Designing a minibinder against ribosomal protein S6

A glycine sits partway along an exposed helix of ribosomal protein S6 from Lasiosphaeria. Having no side chain, it leaves a hollow among hydrophobic neighbours, with lysines nearby and a strand running alongside. This patch is the site addressed by a helical minibinder of 63 residues.

Target sequence: MLYEVIGMVRQGNLNEVKELVLIAGKTVLQQGGVIRDIKNWGTFMLPSSASLNQVRHTRAHYFLMRYDASTKTHREVYRELARDPRVIRATGVTLGNNKLETLSKFGPMNWRRMD

Starting binder: MKEEFLKRVKELQEAFGDGLYDVELMERIIDLFEKNESTKSLKELMVPAFEIIMDYMEEEEEQ

A model of the two together, with the target as the first chain:
């Protein structure tokens, strides 16, 4: 089944985004899933400010991953992201076989230019 | 098994949008396969292949 997660990572270190993408992707691959899309969206405002480890954040580094996996795999990916102290927020979505309109309204961003 | 591995790596490369069809990247991927084909399953190879692709993308962007 097709799933999507969006990770909102604290600013300051681009390597943290890479590491979190690696954690999520490895979980999918280890359980036999197929990664379909990886986007590095860069820094955007949060809908509302959020606290992480007693530090208030108004912006986050967003990444997206879409993959075909079991429900069990998707739950583990989401749990890994949501419990990570570097992640301000994680959102998981089931895309399934829905005939979704184009979800790529945000163009791809270069992995280096996130700062 | 080599053909199936390369097919899955190609699918993974496509996840990044524009394809990454660099000779150097593919040499790293094939080297991984040849060094591990007798000891690792296809699933076990996909994890380090993903690491290689992620590292390669970071290196390429630094140029």
């Amino acid at each position: 089944m097709l799933y999507e997660v969006i990770g909102m990572v604290r600013q300051g270190n681009l390597n943290e985004v890479k590491e979190l993408v690696l954690i999520a992707g490895k979980t999918v691959l280890q359980q036999g899933g197929v990664i379909r899309d990886i986007k590095n969206w860069g820094t955007f405002m949060l809908p509302s400010s959020a606290s992480l480890n007693q530090v208030r954040h108004t912006r986050a580094h967003y990444f997206l991953m879409r993959y075909d996996a079991s429900t069990k795999t998707h739950r583990e990916v989401y749990r890994e992201l949501a419990r990570d102290p570097r992640v301000i927020r994680a959102t998981g979505v089931t895309l399934g076989n829905n005939k979704l309109e184009t979800l790529s309204k945000f163009g791809p961003m270069n992995w280096r230019r996130m700062d | 098994m080599k053909e199936e591995f390369l097919k899955r790596v190609k699918e993974l490369q496509e996840a990044f949008g524009d394809g990454l069809y660099d000779v150097e990247l593919m040499e790293r991927i094939i080297d991984l396969f040849e060094k591990n084909e007798s000891t690792k399953s296809l699933k076990e190879l996909m994890v380090p292949a993903f690491e290689i692709i992620m590292d390669y993308m970071e290196e390429e962007e630094e140029q």

All structures and binding outcomes here are computed predictions, and none has been measured in an experiment.

The glycine is the target's G25. In the starting model, binder F50, on helix 3, lies over it, and the rest of that helix follows the target helix from K18 to Q30. Binder helix 1 meets the target strand from I35 to I38. Each candidate carries several substitutions in the binder and is compared with the baseline, the best design up to that point.

Candidate 1. With V47→I/F50→V, predicted affinity is far lower, and the baseline stays. In the starting binder, V47 rests against target K26 and Q30, while F50 spreads over target V21, L22, G25, L29, I35 and I38. The candidate has no reliable bound arrangement, so its contacts are unknown. Valine is probably too short to bridge helix and strand as the ring does, although the larger residue at 47 may contribute.

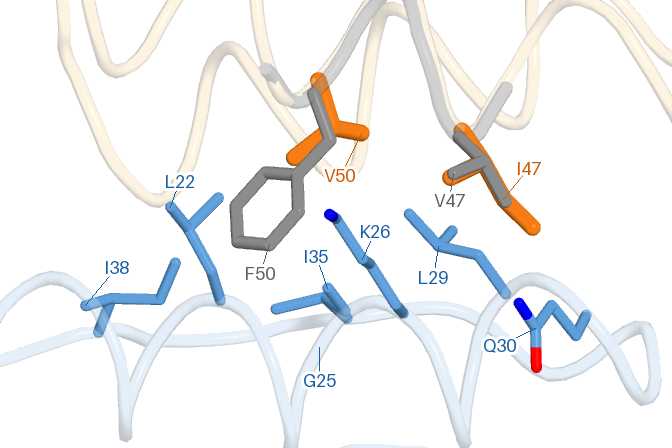
F50→V and V47→I laid onto the earlier design's pose, with old side chains in gray, new ones in orange and target residues, including G25, L29 and I35, in blue. These views use one predicted model apiece and draw its polar contacts as dashes; only those that persist from model to model count as bonds in the text.

Candidate 2. S38→D/K43→N scores about level with the baseline and is not kept. Binder position 38 is in a loop and has no lasting contact with the target in either form. On helix 3, K43 lies against target G32, whereas the shorter asparagine only grazes target L29 through G32. The lysine's contact appears to be dispensable.

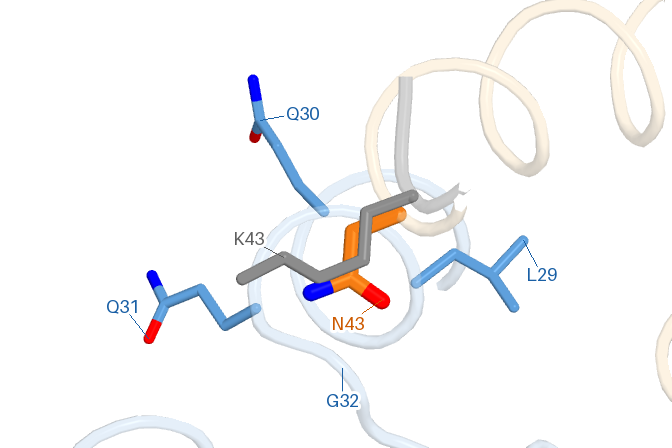
K43→N beside target L29, Q30, Q31 and G32.

Candidate 3. K2→E/K43→N leaves predicted affinity essentially unchanged, so the starting binder remains the baseline. The charge reversal at position 2, on helix 1, involves no steady target contact, and N43 again just brushes target L29 through G32. Binder M54 picks up a contact with target W111, without any evident benefit.

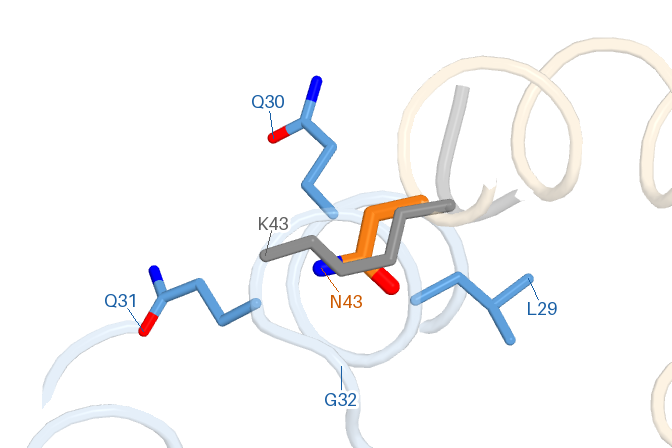
K43→N with target residues L29 through G32.

Candidate 4. The modelled interaction gets stronger with E11→I/K40→M/S41→N/P48→E, and this becomes the baseline. On helix 1, E11 skims target V34 and I35; isoleucine does likewise and also brushes R36. Loop positions 40 and 41 and helix 3 position 48 make no steady contact before or after. Binder M57 and E61 actually lose their packing against target W111 and R112, respectively. The contacts do not explain the gain. Removing a proline may steady helix 3, but no substitution can be credited alone.

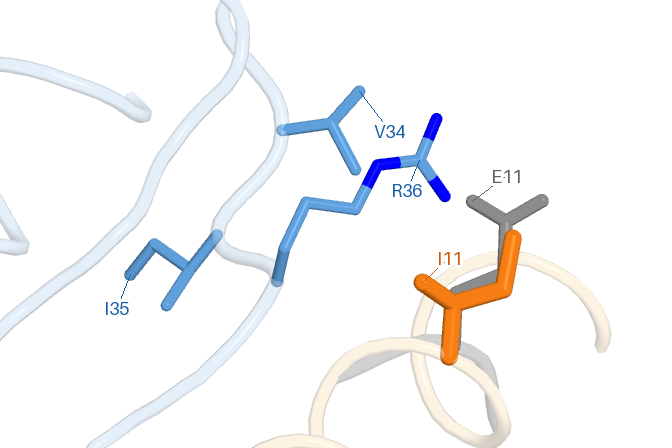
E11→I next to target V34, I35 and R36.

Candidate 5. L12→F/E51→M/M54→L scores far below the baseline and is dropped. On helix 1, phenylalanine keeps the leucine's contact with target I35 and adds L29. On helix 3, M51 touches target L22 but gives up the salt bridge from E51 to target K26. M54 covers target K18, V21 and L22, while the branched leucine reaches only L22. Binder M57 and E61 regain their packing on target W111 and R112, which evidently does not compensate. Thinner coverage of the target helix is one plausible cause.

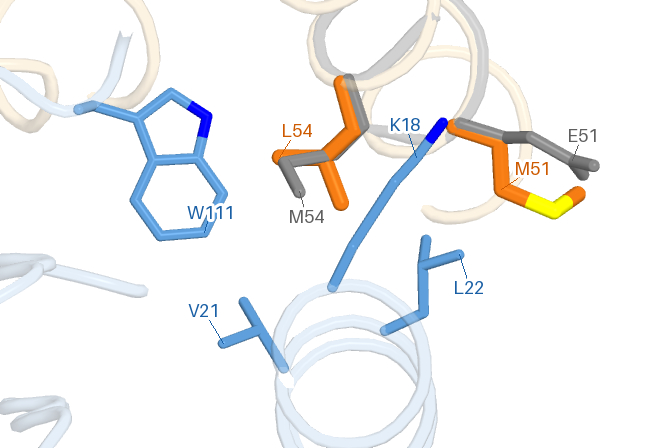
M54→L and E51→M near target K18, V21, L22 and W111, with the old binder laid onto the new pose.

Candidate 6. For A15→Q/M46→I, predicted affinity is much lower, and neither substitution is kept. Binder A15, on helix 1, nestles against target I35, R36 and D37, and its backbone forms a hydrogen bond with that of target I38. M46, on helix 3, touches target L29. The model cannot place the candidate with confidence. So close an approach between backbones probably favors a small side chain at 15, though the loss of methionine could also matter.

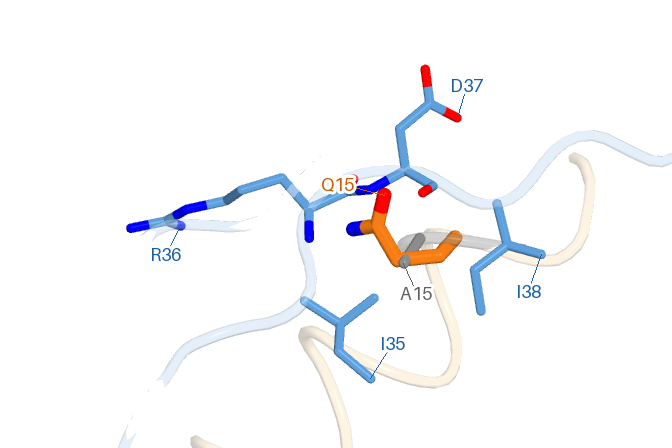
A15→Q laid onto the earlier design's pose beside target I35, R36, D37 and I38.

Candidate 7. K43→F/E51→K/M54→Y/D55→E, all on helix 3, weakens the modelled interaction and is set aside. F43 extends the contact from target G32 to Q30 and Q31. K51, however, replaces a salt bridge to target K26 with a nearby like charge. Y54 forms a hydrogen bond to the backbone of target K18 but loses V21, and E55 fails to keep the salt bridge that D55 makes with target K18. Losing acidic partners for both lysines may outweigh the new contacts.

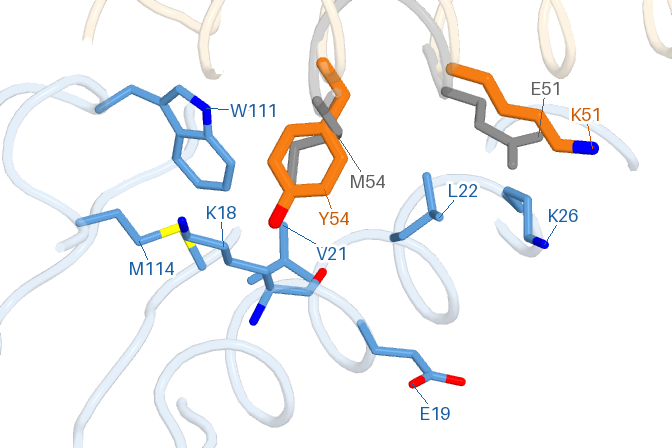
M54→Y and E51→K among target residues including K18, V21, L22 and K26.

Candidate 8. L12→Y/E58→L brings a steep fall in predicted affinity, and the baseline holds. Where L12 sits against target I35, tyrosine makes only glancing contact with L29 and I35, and binder A15 loses its contact with I35 as well. On helix 3, L58 lies against target K18 and E19 but cannot form the salt bridge that E58 makes with K18. Both a disturbed fit at the strand and the missing charge could be responsible.

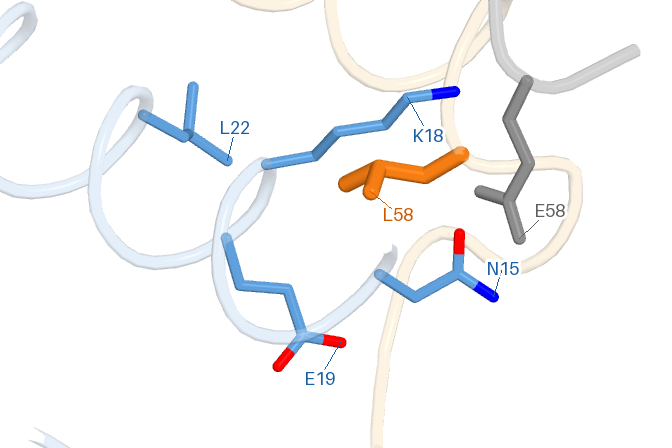
E58→L near target N15, K18, E19 and L22.

Candidate 9. With L12→K/K43→I, the design scores well below the baseline and is discarded. No dependable pose emerges to compare with the old contacts, L12 on target I35 and K43 on target G32. Position 43 has already accepted asparagine, so suspicion falls more on position 12, where a charge would replace leucine beside a hydrophobic target residue.

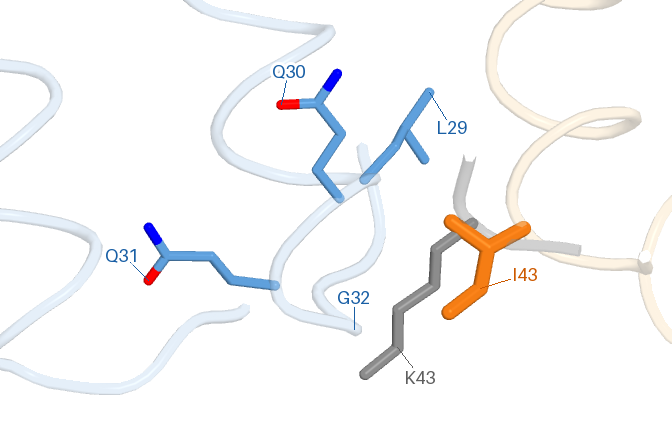
K43→I alongside target L29, Q30, Q31 and G32.

Candidate 10. I11→V/K43→H/E51→A makes little difference to predicted affinity and is not adopted. V11 skims target V34, I35 and R36 just as isoleucine does. H43 keeps the contact with target G32 and adds packing and a hydrogen bond to the backbone at Q30. A51 loses the salt bridge to target K26 and scarcely reaches L22 or K26. Either that bridge is worth little, or the new hydrogen bond offsets its loss.

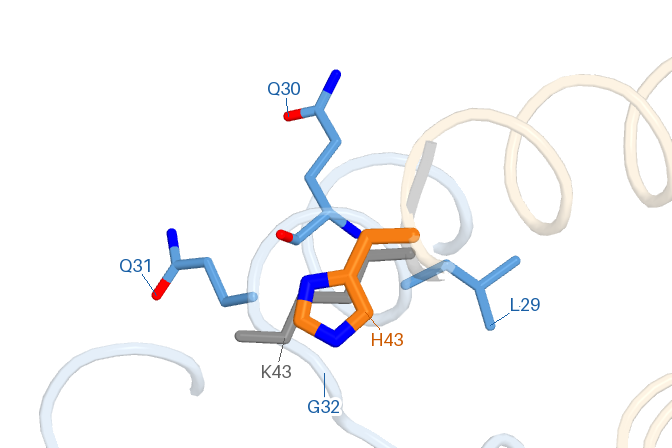
K43→H with target L29, Q30, Q31 and G32.

Candidate 11. Predicted affinity is lower for I11→Q/M54→Q/D55→E, so the baseline is retained. Q11 stays at the margin, near target V34 and I35. Q54 keeps target K18 and L22 and bonds to the K18 backbone, but loses V21. E55 again drops the salt bridge to target K18 despite having the same charge as aspartate. The pattern echoes candidate 7, suggesting that hydrophobic fit at 54, side-chain length at 55, or both, matter.

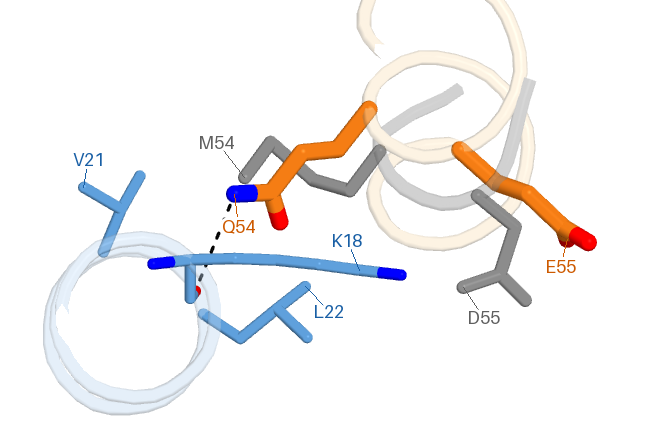
M54→Q and D55→E beside target K18, V21 and L22.

Candidate 12. The modelled interaction becomes far weaker with A15→Y/F50→R, which goes no further. There is no trustworthy pose from which to read new contacts. Tyrosine would probably crowd the target strand where A15 fits closely, and arginine would bring a charge into the hydrophobic hollow around target G25 that F50 fills. Either could be enough.

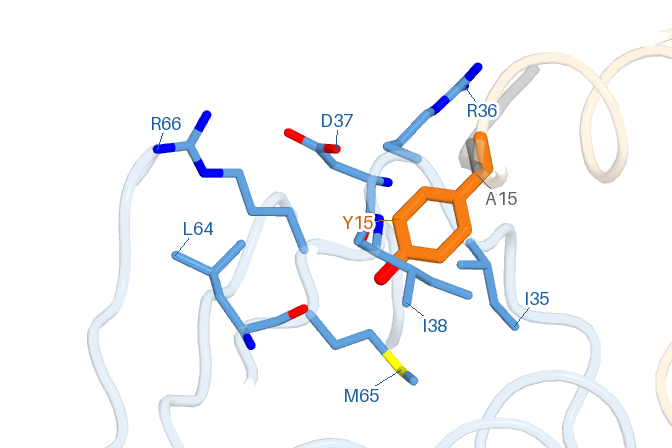
A15→Y laid onto the earlier design's pose, near target I35 through I38 and L64 through R66.

Candidate 13. I11→A/L12→V/F16→Y, all on helix 1, scores below the baseline and is not carried forward. A11 retains only a faint touch on target I35, and V12 loses the leucine's steady contact with that residue. Y16 rests on target I38 as phenylalanine does. The likeliest reading is that the shorter side chains leave I35 less well covered, though the added hydroxyl may have its own cost.

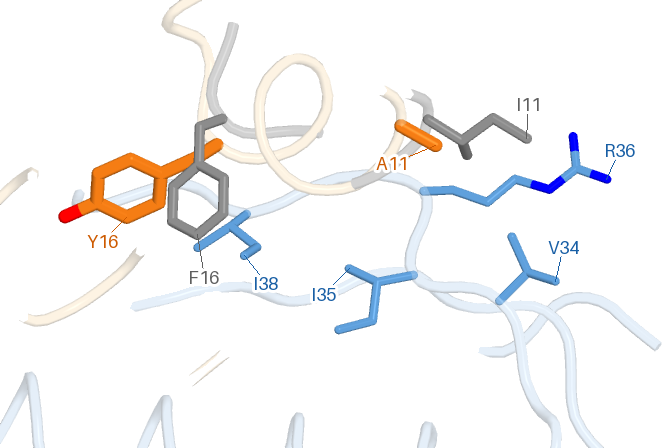
I11→A and F16→Y along target V34, I35, R36 and I38.

Candidate 14. With A15→N/M54→E/E58→F, predicted affinity drops sharply, and the baseline is unchanged. N15 on the binder preserves the backbone bond to target I38 and adds a hydrogen bond to the R36 backbone, but loses I35. E54 keeps the methionine's neighbours and bonds to the backbone of target L22, placing an acid against hydrophobic residues. F58 trades the salt bridge for packing on target L14, V17, K18 and W111, and binder F16 and M57 also reach W111. The added contacts apparently cannot make up for poorly matched chemistry.

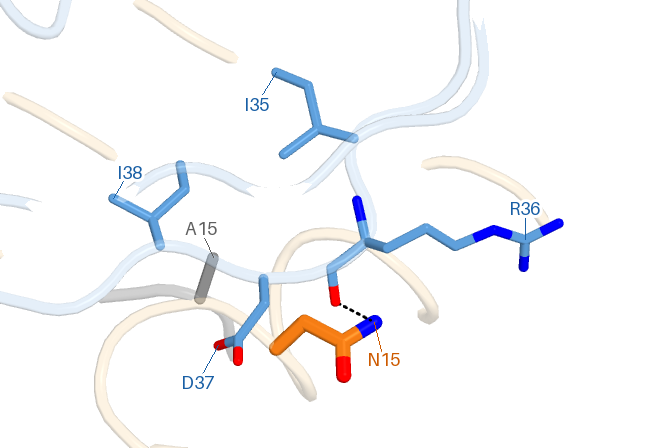
A15→N against target I35, R36, D37 and I38.

Candidate 15. K43→N/E60→L scores above the baseline and replaces it. N43 gives up the lysine's contact with target G32, settles against Q30 and forms a hydrogen bond to its backbone, a task well suited to an amide. Position 60, on helix 3, has no steady target contact in either form. The new bond may help, but K43→N brought no gain in candidates 2 and 3, where it did not form, so the surrounding sequence or L60 may deserve the credit.

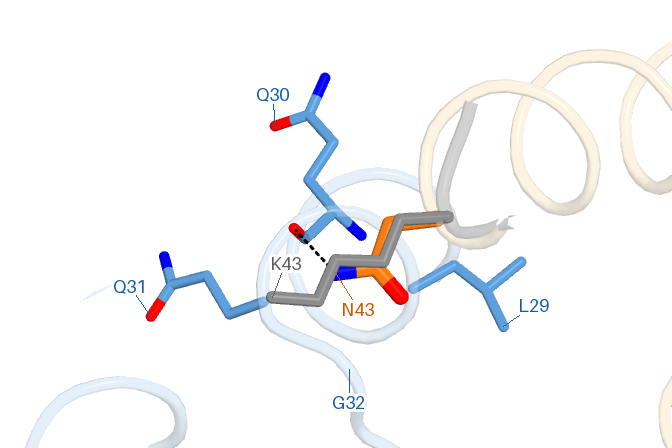
K43→N near target L29, Q30, Q31 and G32.

Candidate 16. Predicted affinity is higher with D22→S/M57→R/E62→N, which becomes the new baseline. Binder position 22 lies in a loop, and 57 and 62 lie toward the end of helix 3. None holds a steady contact with the target before or after, so the contacts offer no explanation. Together the substitutions make the binder less negative, which might influence its fold or its long-range electrostatics.

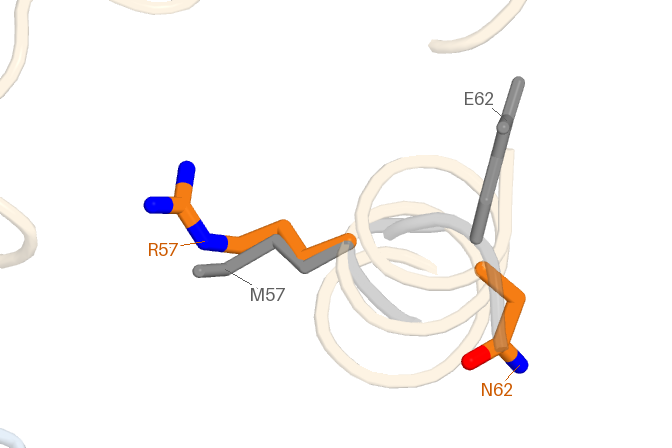
M57→R and E62→N, with no target residue close enough to be drawn.

Candidate 17. L12→F/M54→E/E58→Y makes the modelled interaction much weaker and is rejected. The baseline has L12 on target I35, M54 on target K18, V21 and L22, and E58 both packed against and salt-bridged to target K18. The candidate cannot be positioned reliably. Each of these positions has featured in earlier losses, and their separate effects remain unresolved.

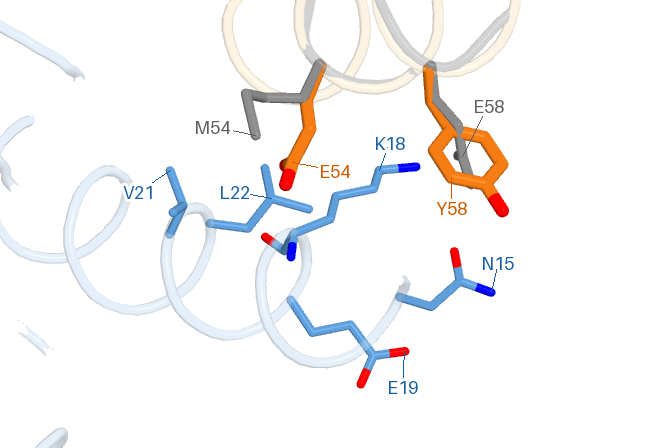
M54→E and E58→Y laid onto the earlier design's pose, near target K18, E19, V21 and L22.

Candidate 18. I11→Y/E58→W ends up scoring below the baseline and is not kept. Y11 only grazes target I35, losing the light contacts with V34 and R36. W58 lies across target L14, V17 and K18 and forms a hydrogen bond with target N15, but the salt bridge to K18 is gone. As with leucine and phenylalanine, extra packing here seems a poor exchange for the acid, although Y11 may share the cost.

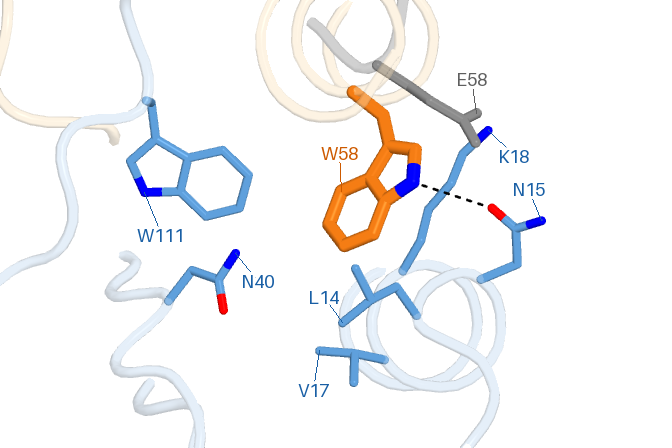
E58→W among target L14, N15, V17, K18 and W111, with the old binder laid onto the new pose.

Candidate 19. For V47→N/F50→Y/M54→Y, predicted affinity is far lower, and the baseline stands. V47 contacts target K26, L29 and Q30, F50 fills the hollow, and M54 covers target K18, V21 and L22. The candidate yields no convincing pose. All three substitutions add polar groups to the hydrophobic face of helix 3, and even a hydroxyl at 50 may be hard to accommodate.

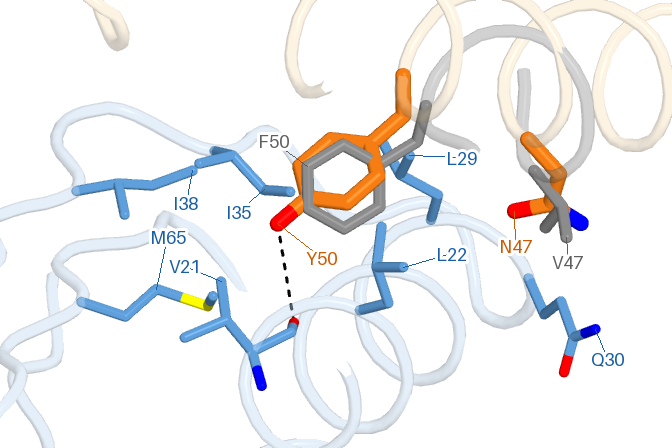
F50→Y and V47→N near target V21, L22, L29, Q30, I35 and I38.

The best design overall is candidate 16, whose predicted affinity is far higher than that of the starting binder and whose interface is modelled with confidence. It carries E11→I/D22→S/K40→M/S41→N/K43→N/P48→E/M57→R/E60→L/E62→N.

Final binder: MKEEFLKRVKILQEAFGDGLYSVELMERIIDLFEKNESTMNLNELMVEAFEIIMDYREELENQ

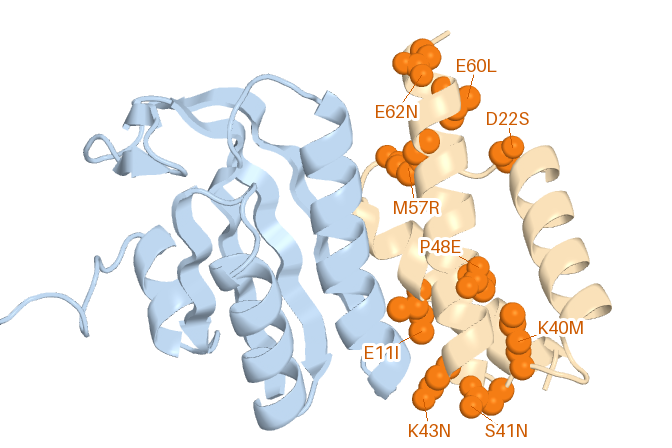
The whole final complex, with the target in pale blue, the binder in pale orange and side chains that differ from the start as orange spheres.

For this target, the predictions favor a hydrophobic centre on binder helix 3: phenylalanine at 50 over target G25, flexible methionine at 54 along target V21 and L22, and M46 and V47 against target L29. On helix 1 they favor leucine at 12 on target I35, phenylalanine at 16 on target I38, and a small alanine at 15, where the backbones meet. Around the rim they favor binder D55 and E58 paired with target K18. Binder E51 pairs with target K26 but may be replaceable, and position 43 tolerates variety, with asparagine able to bond to the backbone of target Q30.

The predictions argue against enlarging binder position 15, changing the size or polarity of 12, 50 or 54, lengthening the acid at 55, and exchanging the acid at 58 for hydrophobic bulk. Since substitutions always come in groups, these preferences are inferred from recurring patterns. The predicted gains all come from candidates that preserve the centre and alter only the margins or positions away from the target.